Designing a nanobody against a four helix bundle protein from Eubacteriales

The surface this nanobody covers is a mostly helical patch on a four helix bundle protein from Eubacteriales. It draws on two stretches of the target chain, one near each end, and mixes charged side chains with nonpolar ones.

Target sequence: MKSHTIINKGFQYSIRTAELVRYLQEQKKGFPLSEKLLSCGLEAGMHCRQGEGEKDLHKLAAENIKKADFIIEMAVYAGYLTEKQSLPIREEGSALLELLQQTEKST

Starting nanobody: QVQLQESGGGLVQPGGSLRLSCAASGSFFYPWEMGWYRQPPGKQREWVATILTTGKTKYADSVKGRFAISRDNAKNTVYLQMNDLKPEDTAVYYCNAEYLDKDSWGQGTQVTVSS

This is the structural model for those sequences.
């Protein structure tokens, strides 16, 4: 995978996170960790873009994806999302995380 | 809102092939799950295939091995390659995009498989 792929997938991840947060904030009670989730998704995409060739920034992107995924899991457990609704963001996050970890190991 | 426009339908003989296209425009780039549904004459609309932005695909049992869904995110277009077509594949085919509480549908394209 090339750096353009990581940049594009990072941007898509941020967009998907923003739409998920909009949905979570529109629930009757509002999901308490929505702002943290949004921050994680935005920073993941930003670090993917800024981190071309930068090992430390790709690590930050990976950390944010992991935090976001944990928060999404909690949203599912707490009933704010169905497992099916979480699938697109979790699949995209997992794929992006694998790419980021591969670049770290190869270099 | 995303807007969807199907094309590529037509009349084809049994055993033939067609490729349907669904062009997406109007708003959000590519976060959508995309899919195809079909409505045979006098029957309810039924699911055919789904593709995620990651490229992961799923198919209804009736079309596995004969149909292939793909997407080109750069062109905002989803395709359905239909091979080994049978008369029971005759239907109006609809493109669908959905995520969370949002969905969008195309107007449909007619596929007729007939001798």
């Amino acid at each position: 995978m090339k750096s353009h792929t990581i940049i594009n997938k990072g941007f898509q991840y941020s967009i998907r996170t923003a739409e998920l947060v909009r949905y979570l904030q529109e629930q009757k009670k509002g999901f308490p960790l929505s702002e943290k989730l949004l921050s994680c998704g935005l920073e993941a995409g930003m670090h993917c873009r800024q981190g071309e060739g930068e090992k430390d920034l790709h690590k930050l992107a990976a950390e944010n994806i992991k935090k976001a995924d944990f928060i999404i899991e909690m949203a599912v457990y707490a009933g704010y999302l169905t497992e099916k609704q979480s699938l697109p963001i979790r699949e995209e996050g997992s794929a992006l995380l694998e790419l980021l970890q591969q670049t770290e190991k190869s270099t | 809102q995303v807007q969807l426009q199907e094309s590529g339908g037509g009349l084809v003989q049994p055993g033939g092939s067609l490729r349907l296209s669904c062009a997406a425009s109007g708003s959000f780039f590519y976060p959508w799950e995309m899919g195809w549904y079909r409505q045979p004459p006098g029957k309810q609309r039924e699911w055919v295939a789904t593709i995620l932005t990651t490229g992961k695909t799923k198919y209804a049992d009736s079309v596995k091995g004969r149909f292939a869904i793909s997407r080109d995110n750069a062109k905002n277009t989803v395709y359905l390659q239909m091979n080994d077509l049978k008369p029971e594949d005759t239907a109006v085919y609809y493109c669908n995009a959905e995520y969370l509480d949002k969905d969008s549908w195309g107007q449909g394209t007619q596929v007729t498989v007939s001798s």

All structures here, and all verdicts on whether a change strengthens, weakens or maintains binding, are computed rather than measured. Numbering runs sequentially along each chain and follows no antibody scheme.

The starting design is the current lead until a variant displaces it. Its CDR1 loop rests Pro31 on target Arg16, CDR2 meets target Glu91 and Glu92, and CDR3 lies along the target helix from Arg16 to Tyr23.

Should I expect Leu100Phe to leave binding intact, or change it? Change it for the worse, by prediction. Binder Leu100, in CDR3, sits against target Glu19, Leu20 and Tyr23. Phenylalanine is also nonpolar but larger and more rigid, and may not fit this design. The variant cannot be placed reliably on the target, so that remains a guess.

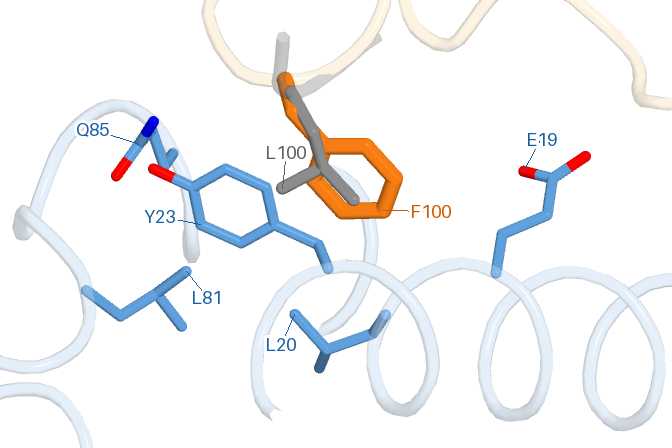
Leu100Phe near target Glu19, Leu20 and Tyr23, with the old side chain gray, the new one orange and target residues blue. These views use one predicted model apiece and draw its polar contacts as dashes; the description keeps to bonds found in a majority of the models.

How does the variant with Phe28Leu, Phe29Tyr and Tyr99Leu stack up against the current lead? Behind it in predicted binding. In CDR1, Phe28 has no lasting target contact and Phe29 only grazes target Ile15. In CDR3, Tyr99 hydrogen bonds to the backbone of target Arg16 and leans on Glu19 and Pro88. Leucine cannot make that bond, but no dependable model shows how the three changes share the loss.

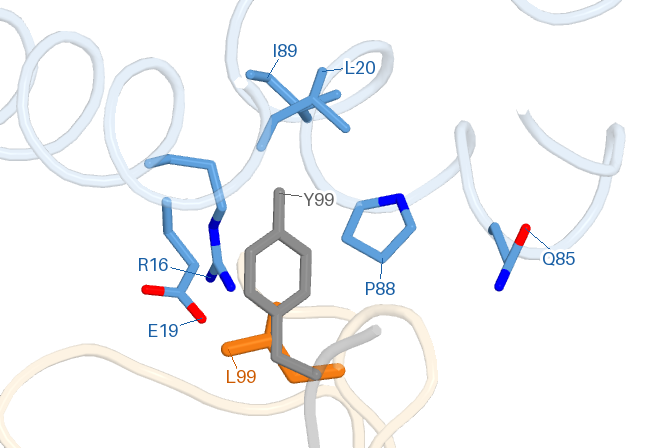
Tyr99Leu beside target Arg16, Glu19 and Pro88.

What does Tyr99Leu alone do to the interaction? It is predicted to loosen it. The binder's placement is again uncertain, so this change suffices to unsettle the starting design, plausibly by removing both a ring and a hydrogen-bonding hydroxyl.

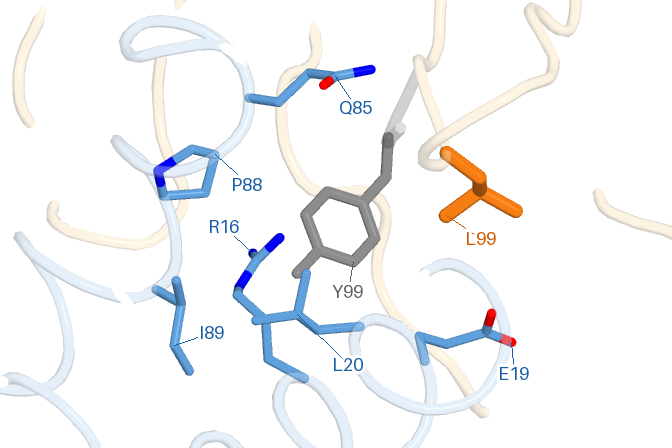
Tyr99Leu laid onto the earlier design's pose, with target Arg16, Glu19 and Pro88.

What is the forecast for complex formation with Leu52Ile, Thr53Gln and Tyr99Phe? It is predicted to be disfavoured. In CDR2, Leu52 brushes target Glu91 and Thr53 hydrogen bonds to target Glu92. Glutamine carries its polar group farther out, while phenylalanine keeps the ring at 99 but lacks the hydroxyl. Either could cost a hydrogen bond, though there is no trustworthy structure to check.

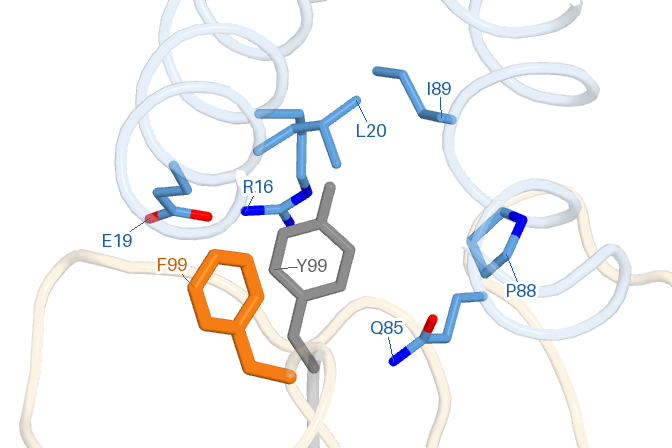
Tyr99Phe beside target Arg16, Glu19 and Pro88.

Is combining Phe28Leu, Tyr99Leu and Leu100Phe deleterious to binding? Yes, by prediction. Both CDR3 changes have already fared poorly alone. Moving the aromatic ring one position along the loop, with a smaller residue at 28, yields no settled complex either.

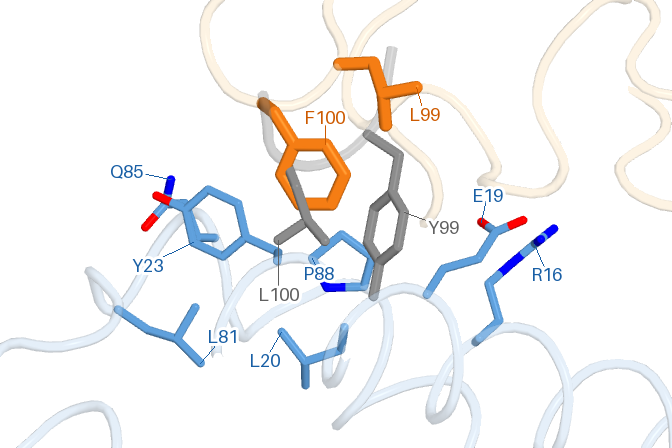
Tyr99Leu and Leu100Phe with target Arg16, Glu19, Tyr23 and Pro88.

Should I expect Tyr30Ile, Thr54Val and Leu100Phe to preserve binding or alter it? Alter it, with weaker binding predicted. Binder Tyr30 in CDR1 skims target Arg16, and Thr54 in CDR2 rests on target Glu91. Valine replaces threonine's hydroxyl with a methyl, which may suit an acidic neighbour less well. The new contacts are unresolved, however, and Leu100Phe could explain the result by itself.

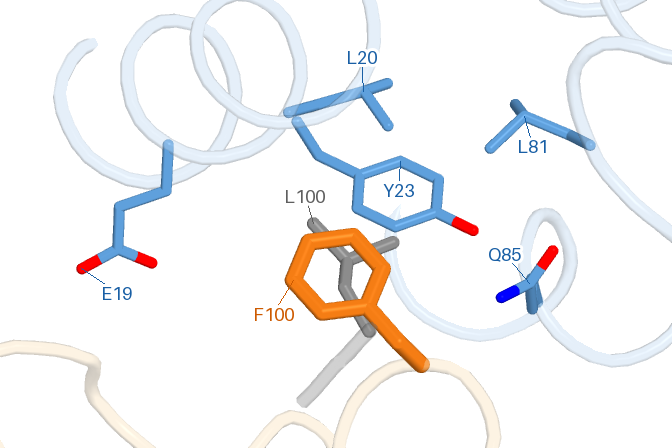
Leu100Phe among target Glu19, Leu20, Tyr23, Leu81 and Gln85.

How does the Tyr99Gln variant compare with the current lead? It trails in computed binding. Glutamine can donate a hydrogen bond, as tyrosine does to the backbone of target Arg16, yet no convincing arrangement emerges. Alongside the leucine result, this suggests that the starting design relies on tyrosine's reach or flat ring.

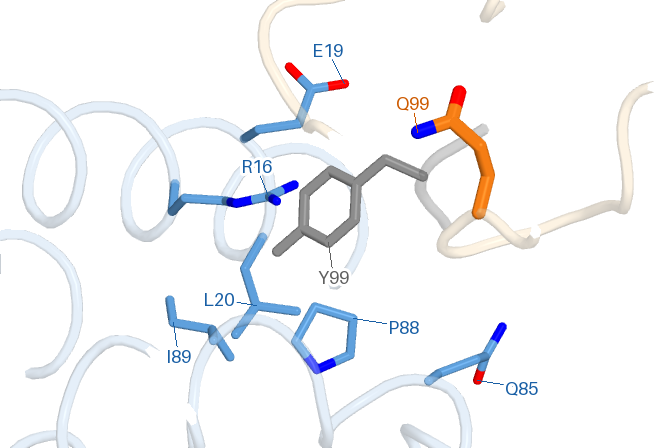
Tyr99Gln near target Arg16, Glu19 and Pro88.

What does Thr54Arg do to the interaction? It loosens the modelled interaction. A positive charge beside target Glu91 looks attractive, but the binder finds no clear position. Perhaps a long, flexible side chain cannot replace threonine's close contact.

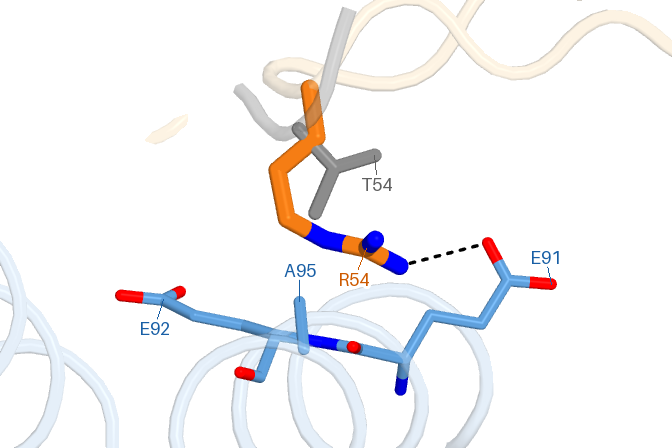
Thr54Arg with target Glu91, Glu92 and Ala95.

How should Phe28Leu with Thr53Ser affect complex formation? It is predicted to become less favourable. Binder Phe28 has no steady partner on the target, and serine retains the hydroxyl that Thr53 offers target Glu92. The old contacts do not explain the loss, and the new ones are too uncertain to read.

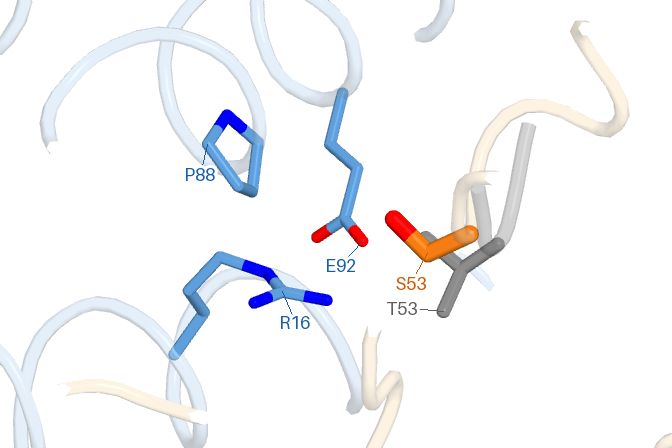
Thr53Ser laid onto the earlier design's pose, with target Arg16, Pro88 and Glu92.

Is Tyr30Ile with Leu100Phe harmful to binding? Yes, it is expected to be. Even with binder Thr54 left in place, the complex is poorly defined. Replacing the lightly engaged ring at 30 does not compensate for the change at 100.

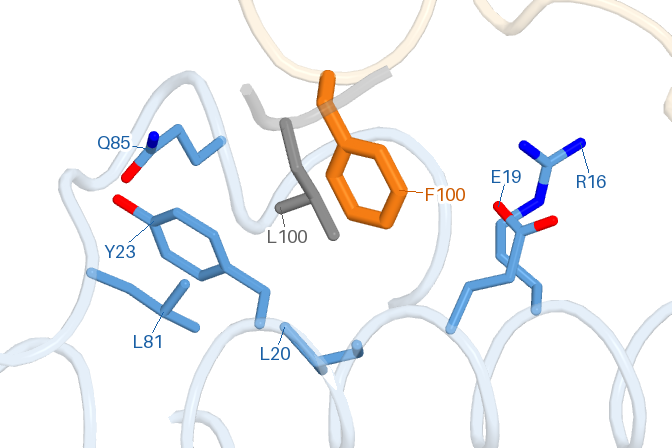
Leu100Phe with target Arg16, Leu20, Tyr23 and Gln85.

Should I expect binding to hold with Thr54Tyr, or shift? Shift for the worse, the prediction says. Tyrosine keeps a hydroxyl but adds a large ring where threonine meets target Glu91, and no reliable fit results. As with arginine, size is a plausible cause.

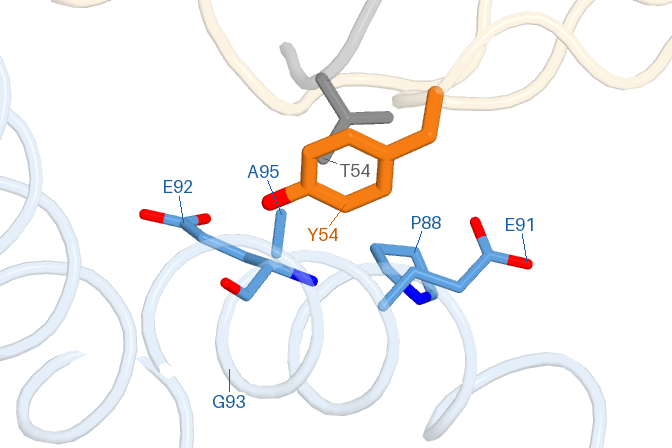
Thr54Tyr near target Pro88, Glu91, Glu92 and Ala95.

Where does the variant with Phe29Tyr and Leu100Phe stand against the current lead? Behind it on predicted binding. Adding a hydroxyl to the binder ring near target Ile15 does not offset Leu100Phe, and how this variant sits remains unclear.

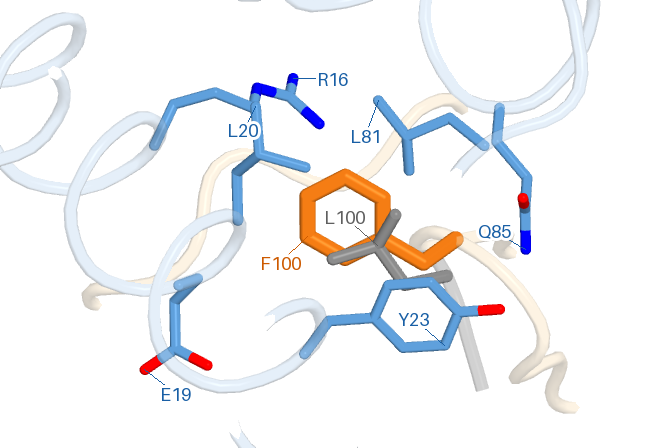
Leu100Phe beside target Glu19, Leu20, Tyr23 and Leu81.

What do Trp32Gly and Glu33Tyr do to the interaction? They are predicted to tighten it greatly, and this variant becomes the current lead. Neither original CDR1 residue holds a steady target contact. Now binder Tyr33 hydrogen bonds to the backbone of target Lys84 and lies against Lys84 and Pro88, while Gly32 lightly touches target Arg16 and Pro88. Binder Leu52 also gains contact with target Leu87 and Pro88.

Proline's ring and lysine's carbon chain offer good nonpolar surfaces for tyrosine, and removing the bulky tryptophan may let the loop approach them. The changes arrive together, so neither can take sole credit.

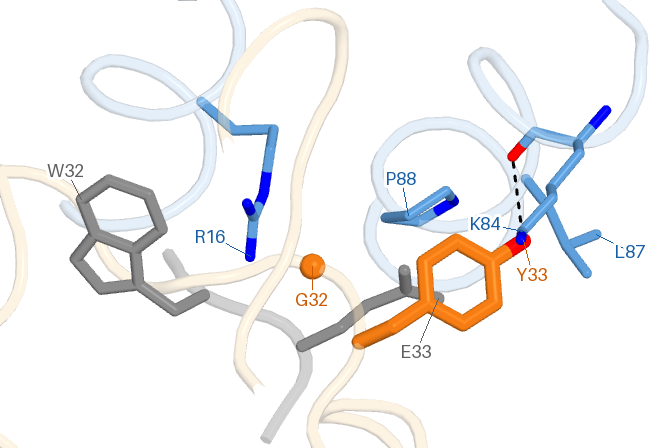
Trp32Gly and Glu33Tyr with target Arg16, Lys84, Leu87 and Pro88.

What is the outlook for complex formation with Phe29Tyr, Thr54Lys and Lys102Asn? It is predicted to be strongly disfavoured. In the current lead, binder Phe29 rests on target Ile15 and Glu19, whereas Tyr29 here only grazes Arg16. Binder Lys54 still touches target Glu91, reaches Ala95 and hydrogen bonds to Ser94, but leaves Glu92. In CDR3, Asn102 trades a salt bridge with target Glu19 for a hydrogen bond.

Elsewhere, binder Thr53 loses its bond to target Glu92, Leu52 leaves target Pro88, and Leu100 leaves target Gln85. The new contacts apparently cannot repay such widespread losses.

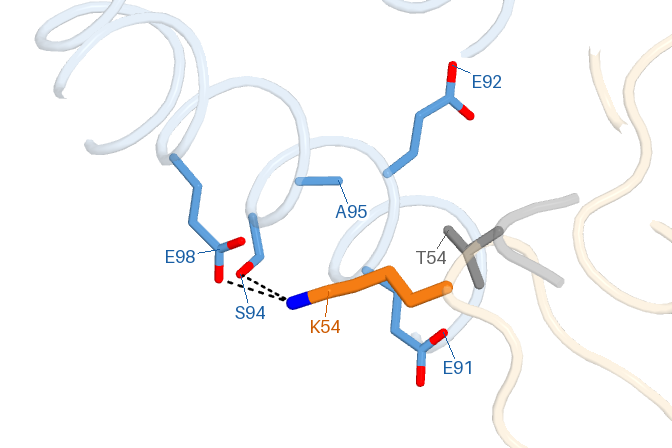
Thr54Lys with target Glu91, Glu92, Ser94 and Ala95.

Are Phe29Leu, Tyr30Phe and Asp101Gly together deleterious? Yes, predicted binding falls. Binder Leu29 touches target Gln12, Ile15 and Arg16 but no longer Glu19. Binder Phe30 keeps a backbone hydrogen bond to target Arg16 and loses Gln12. In CDR3, glycine removes a charge lying close to target Glu19 and Glu26, but also gives up Asp101's salt bridge to target Arg22 and most of its contact with Tyr23.

These losses, with binder Leu52 leaving target Pro88, may outweigh new hydrogen bonds from Thr54 to target Glu91 and from Tyr99 to the backbone of target Gln85.

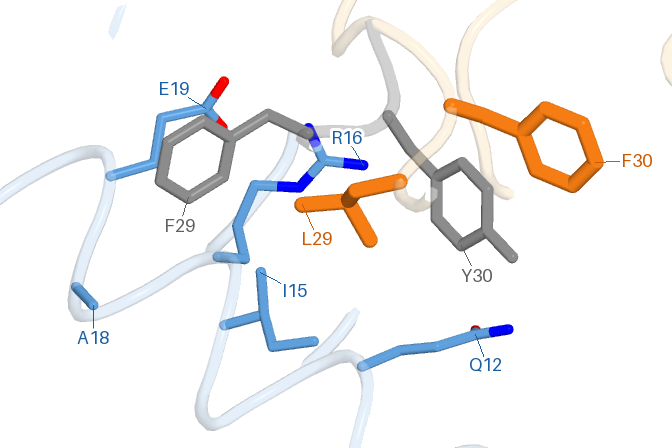
Phe29Leu and Tyr30Phe with target Gln12, Ile15, Arg16 and Glu19.

Should I expect Phe29Tyr, Tyr30Ile and Leu100Phe to leave binding intact, or change it? Change it for the better, by prediction, and all three join the current lead. Binder Tyr29 keeps the contacts with target Ile15 and Glu19, and Ile30 loses target Gln12 but retains the backbone bond to Arg16. Binder Phe100 holds leucine's partners, target Glu19, Leu20, Tyr23 and Gln85, adds Arg16 and Leu81, and hydrogen bonds through its own backbone to Gln85. Binder Phe28 gains target Ile15, while Leu52 leaves target Pro88 and Tyr99 draws back from target Arg16 and Glu19.

The larger ring seems to span the two target stretches more fully. Leu100Phe fares poorly in the starting design, so its value may depend on Gly32 and Tyr33, or on having both accompanying changes.

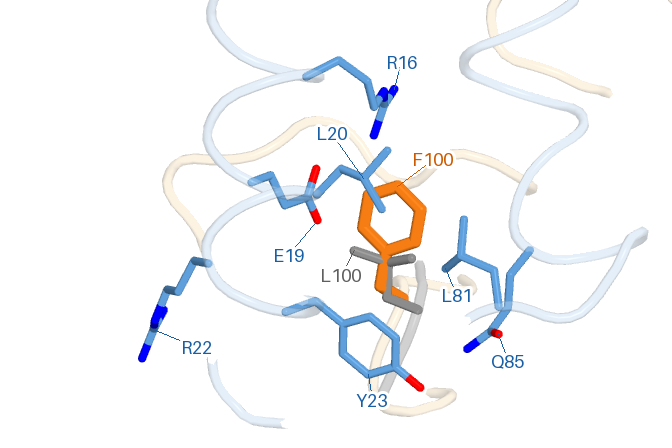
Leu100Phe among target Arg16, Glu19, Leu20, Tyr23, Leu81 and Gln85.

How does the Thr53Ser variant stack up against the current lead? Ahead of it in predicted binding, so the change is kept. Serine preserves the hydrogen bond to target Glu92 while shedding threonine's methyl group and its packing there. The hydroxyl appears to be what matters, though the contacts do not explain the gain. The earlier variant with Ser53 also carries Phe28Leu and lacks the changes kept since.

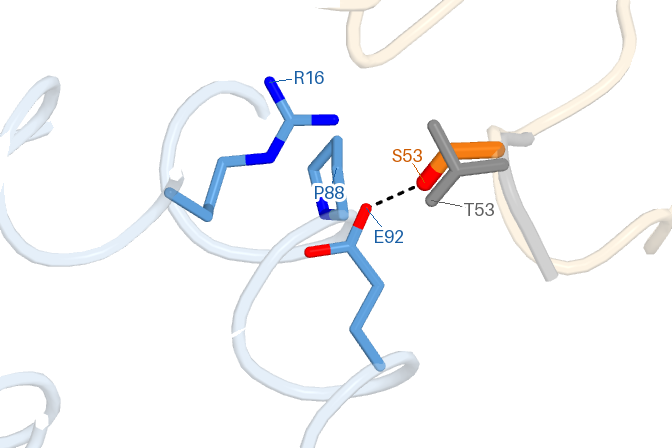
Thr53Ser with target Arg16, Pro88 and Glu92.

What do Gly32Ala, Tyr33Glu and Phe100Leu do to the interaction? They are predicted to loosen it sharply. Binder Ala32 rests on target Arg16, but Glu33 loses the backbone bond to target Lys84 and scarcely reaches Lys84 or Pro88. Binder Leu100 retains only target Leu20 and Tyr23. Binder Leu52 and Tyr99 recover their earlier packing, apparently too little to replace the two rings.

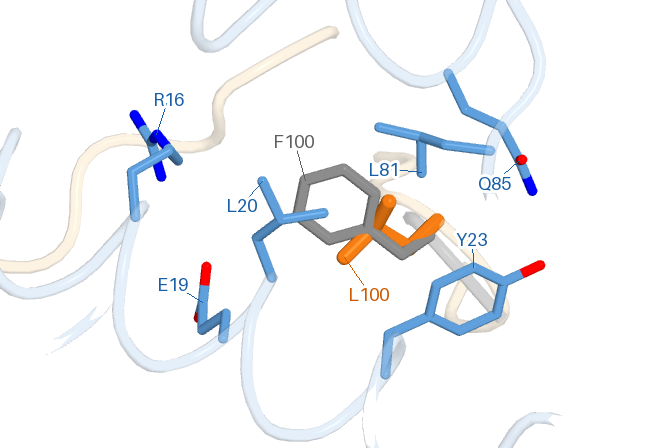
Phe100Leu with target Arg16, Leu20, Tyr23, Leu81 and Gln85.

Is the combination of Tyr33His, Glu98Asp and Tyr99Leu deleterious to binding? Yes, severely so in the prediction. Histidine is shorter than tyrosine and may miss the backbone of target Lys84. Binder Glu98, in CDR3, forms a salt bridge with that same lysine, which aspartate may struggle to reach. Binder Tyr99 by now only brushes target Glu19. With no credible structure for the variant, these effects cannot be separated.

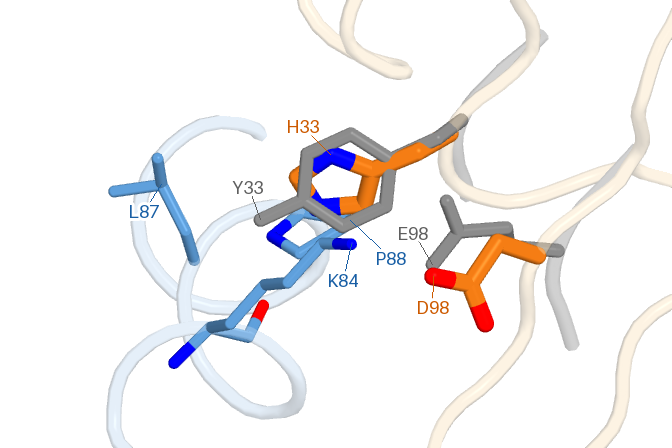
Tyr33His and Glu98Asp laid onto the earlier design's pose, with target Lys84, Leu87 and Pro88.

The best design overall carries Phe29Tyr, Tyr30Ile, Trp32Gly, Glu33Tyr, Thr53Ser and Leu100Phe. Its interface is modelled with confidence, and it is predicted to bind far better than the starting nanobody.

Final sequence: QVQLQESGGGLVQPGGSLRLSCAASGSFYIPGYMGWYRQPPGKQREWVATILSTGKTKYADSVKGRFAISRDNAKNTVYLQMNDLKPEDTAVYYCNAEYFDKDSWGQGTQVTVSS

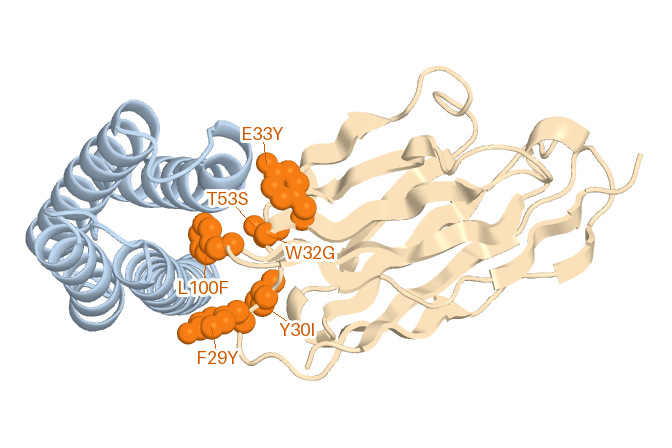
The whole final complex, with the target pale blue, the binder pale orange and side chains that differ from the start as orange spheres.

What does this target want from a binder? The predictions favour aromatic rings on its nonpolar surfaces, with polar contacts around them. Tyrosine at binder position 33, paired with glycine at 32, covers target Lys84 and Pro88. In that setting, and alongside Tyr29 and Ile30, phenylalanine at 100 reaches from target Leu20 and Tyr23 across to Leu81 and Gln85. Binder rings at 28 and 29 cover target Ile15, while the backbone at 30 bonds to target Arg16.

At the acidic edge, the predictions favour small hydroxyl side chains: serine at binder position 53 for target Glu92, and threonine at 54. The best model also keeps salt bridges from binder Lys56 to target Glu91 and from binder Glu98 to target Lys84, with binder Asp101 against target Tyr23.

The predictions argue against long or bulky residues at binder position 54, and against giving up Tyr33 and Phe100 once both are in place. Every variant replacing binder Tyr99 falls behind, as do those replacing Glu98, Asp101 or Lys102, although those three are only changed alongside others. Context matters throughout, since both Leu100Phe and Thr53Ser appear in losing variants of the starting design and in the best one.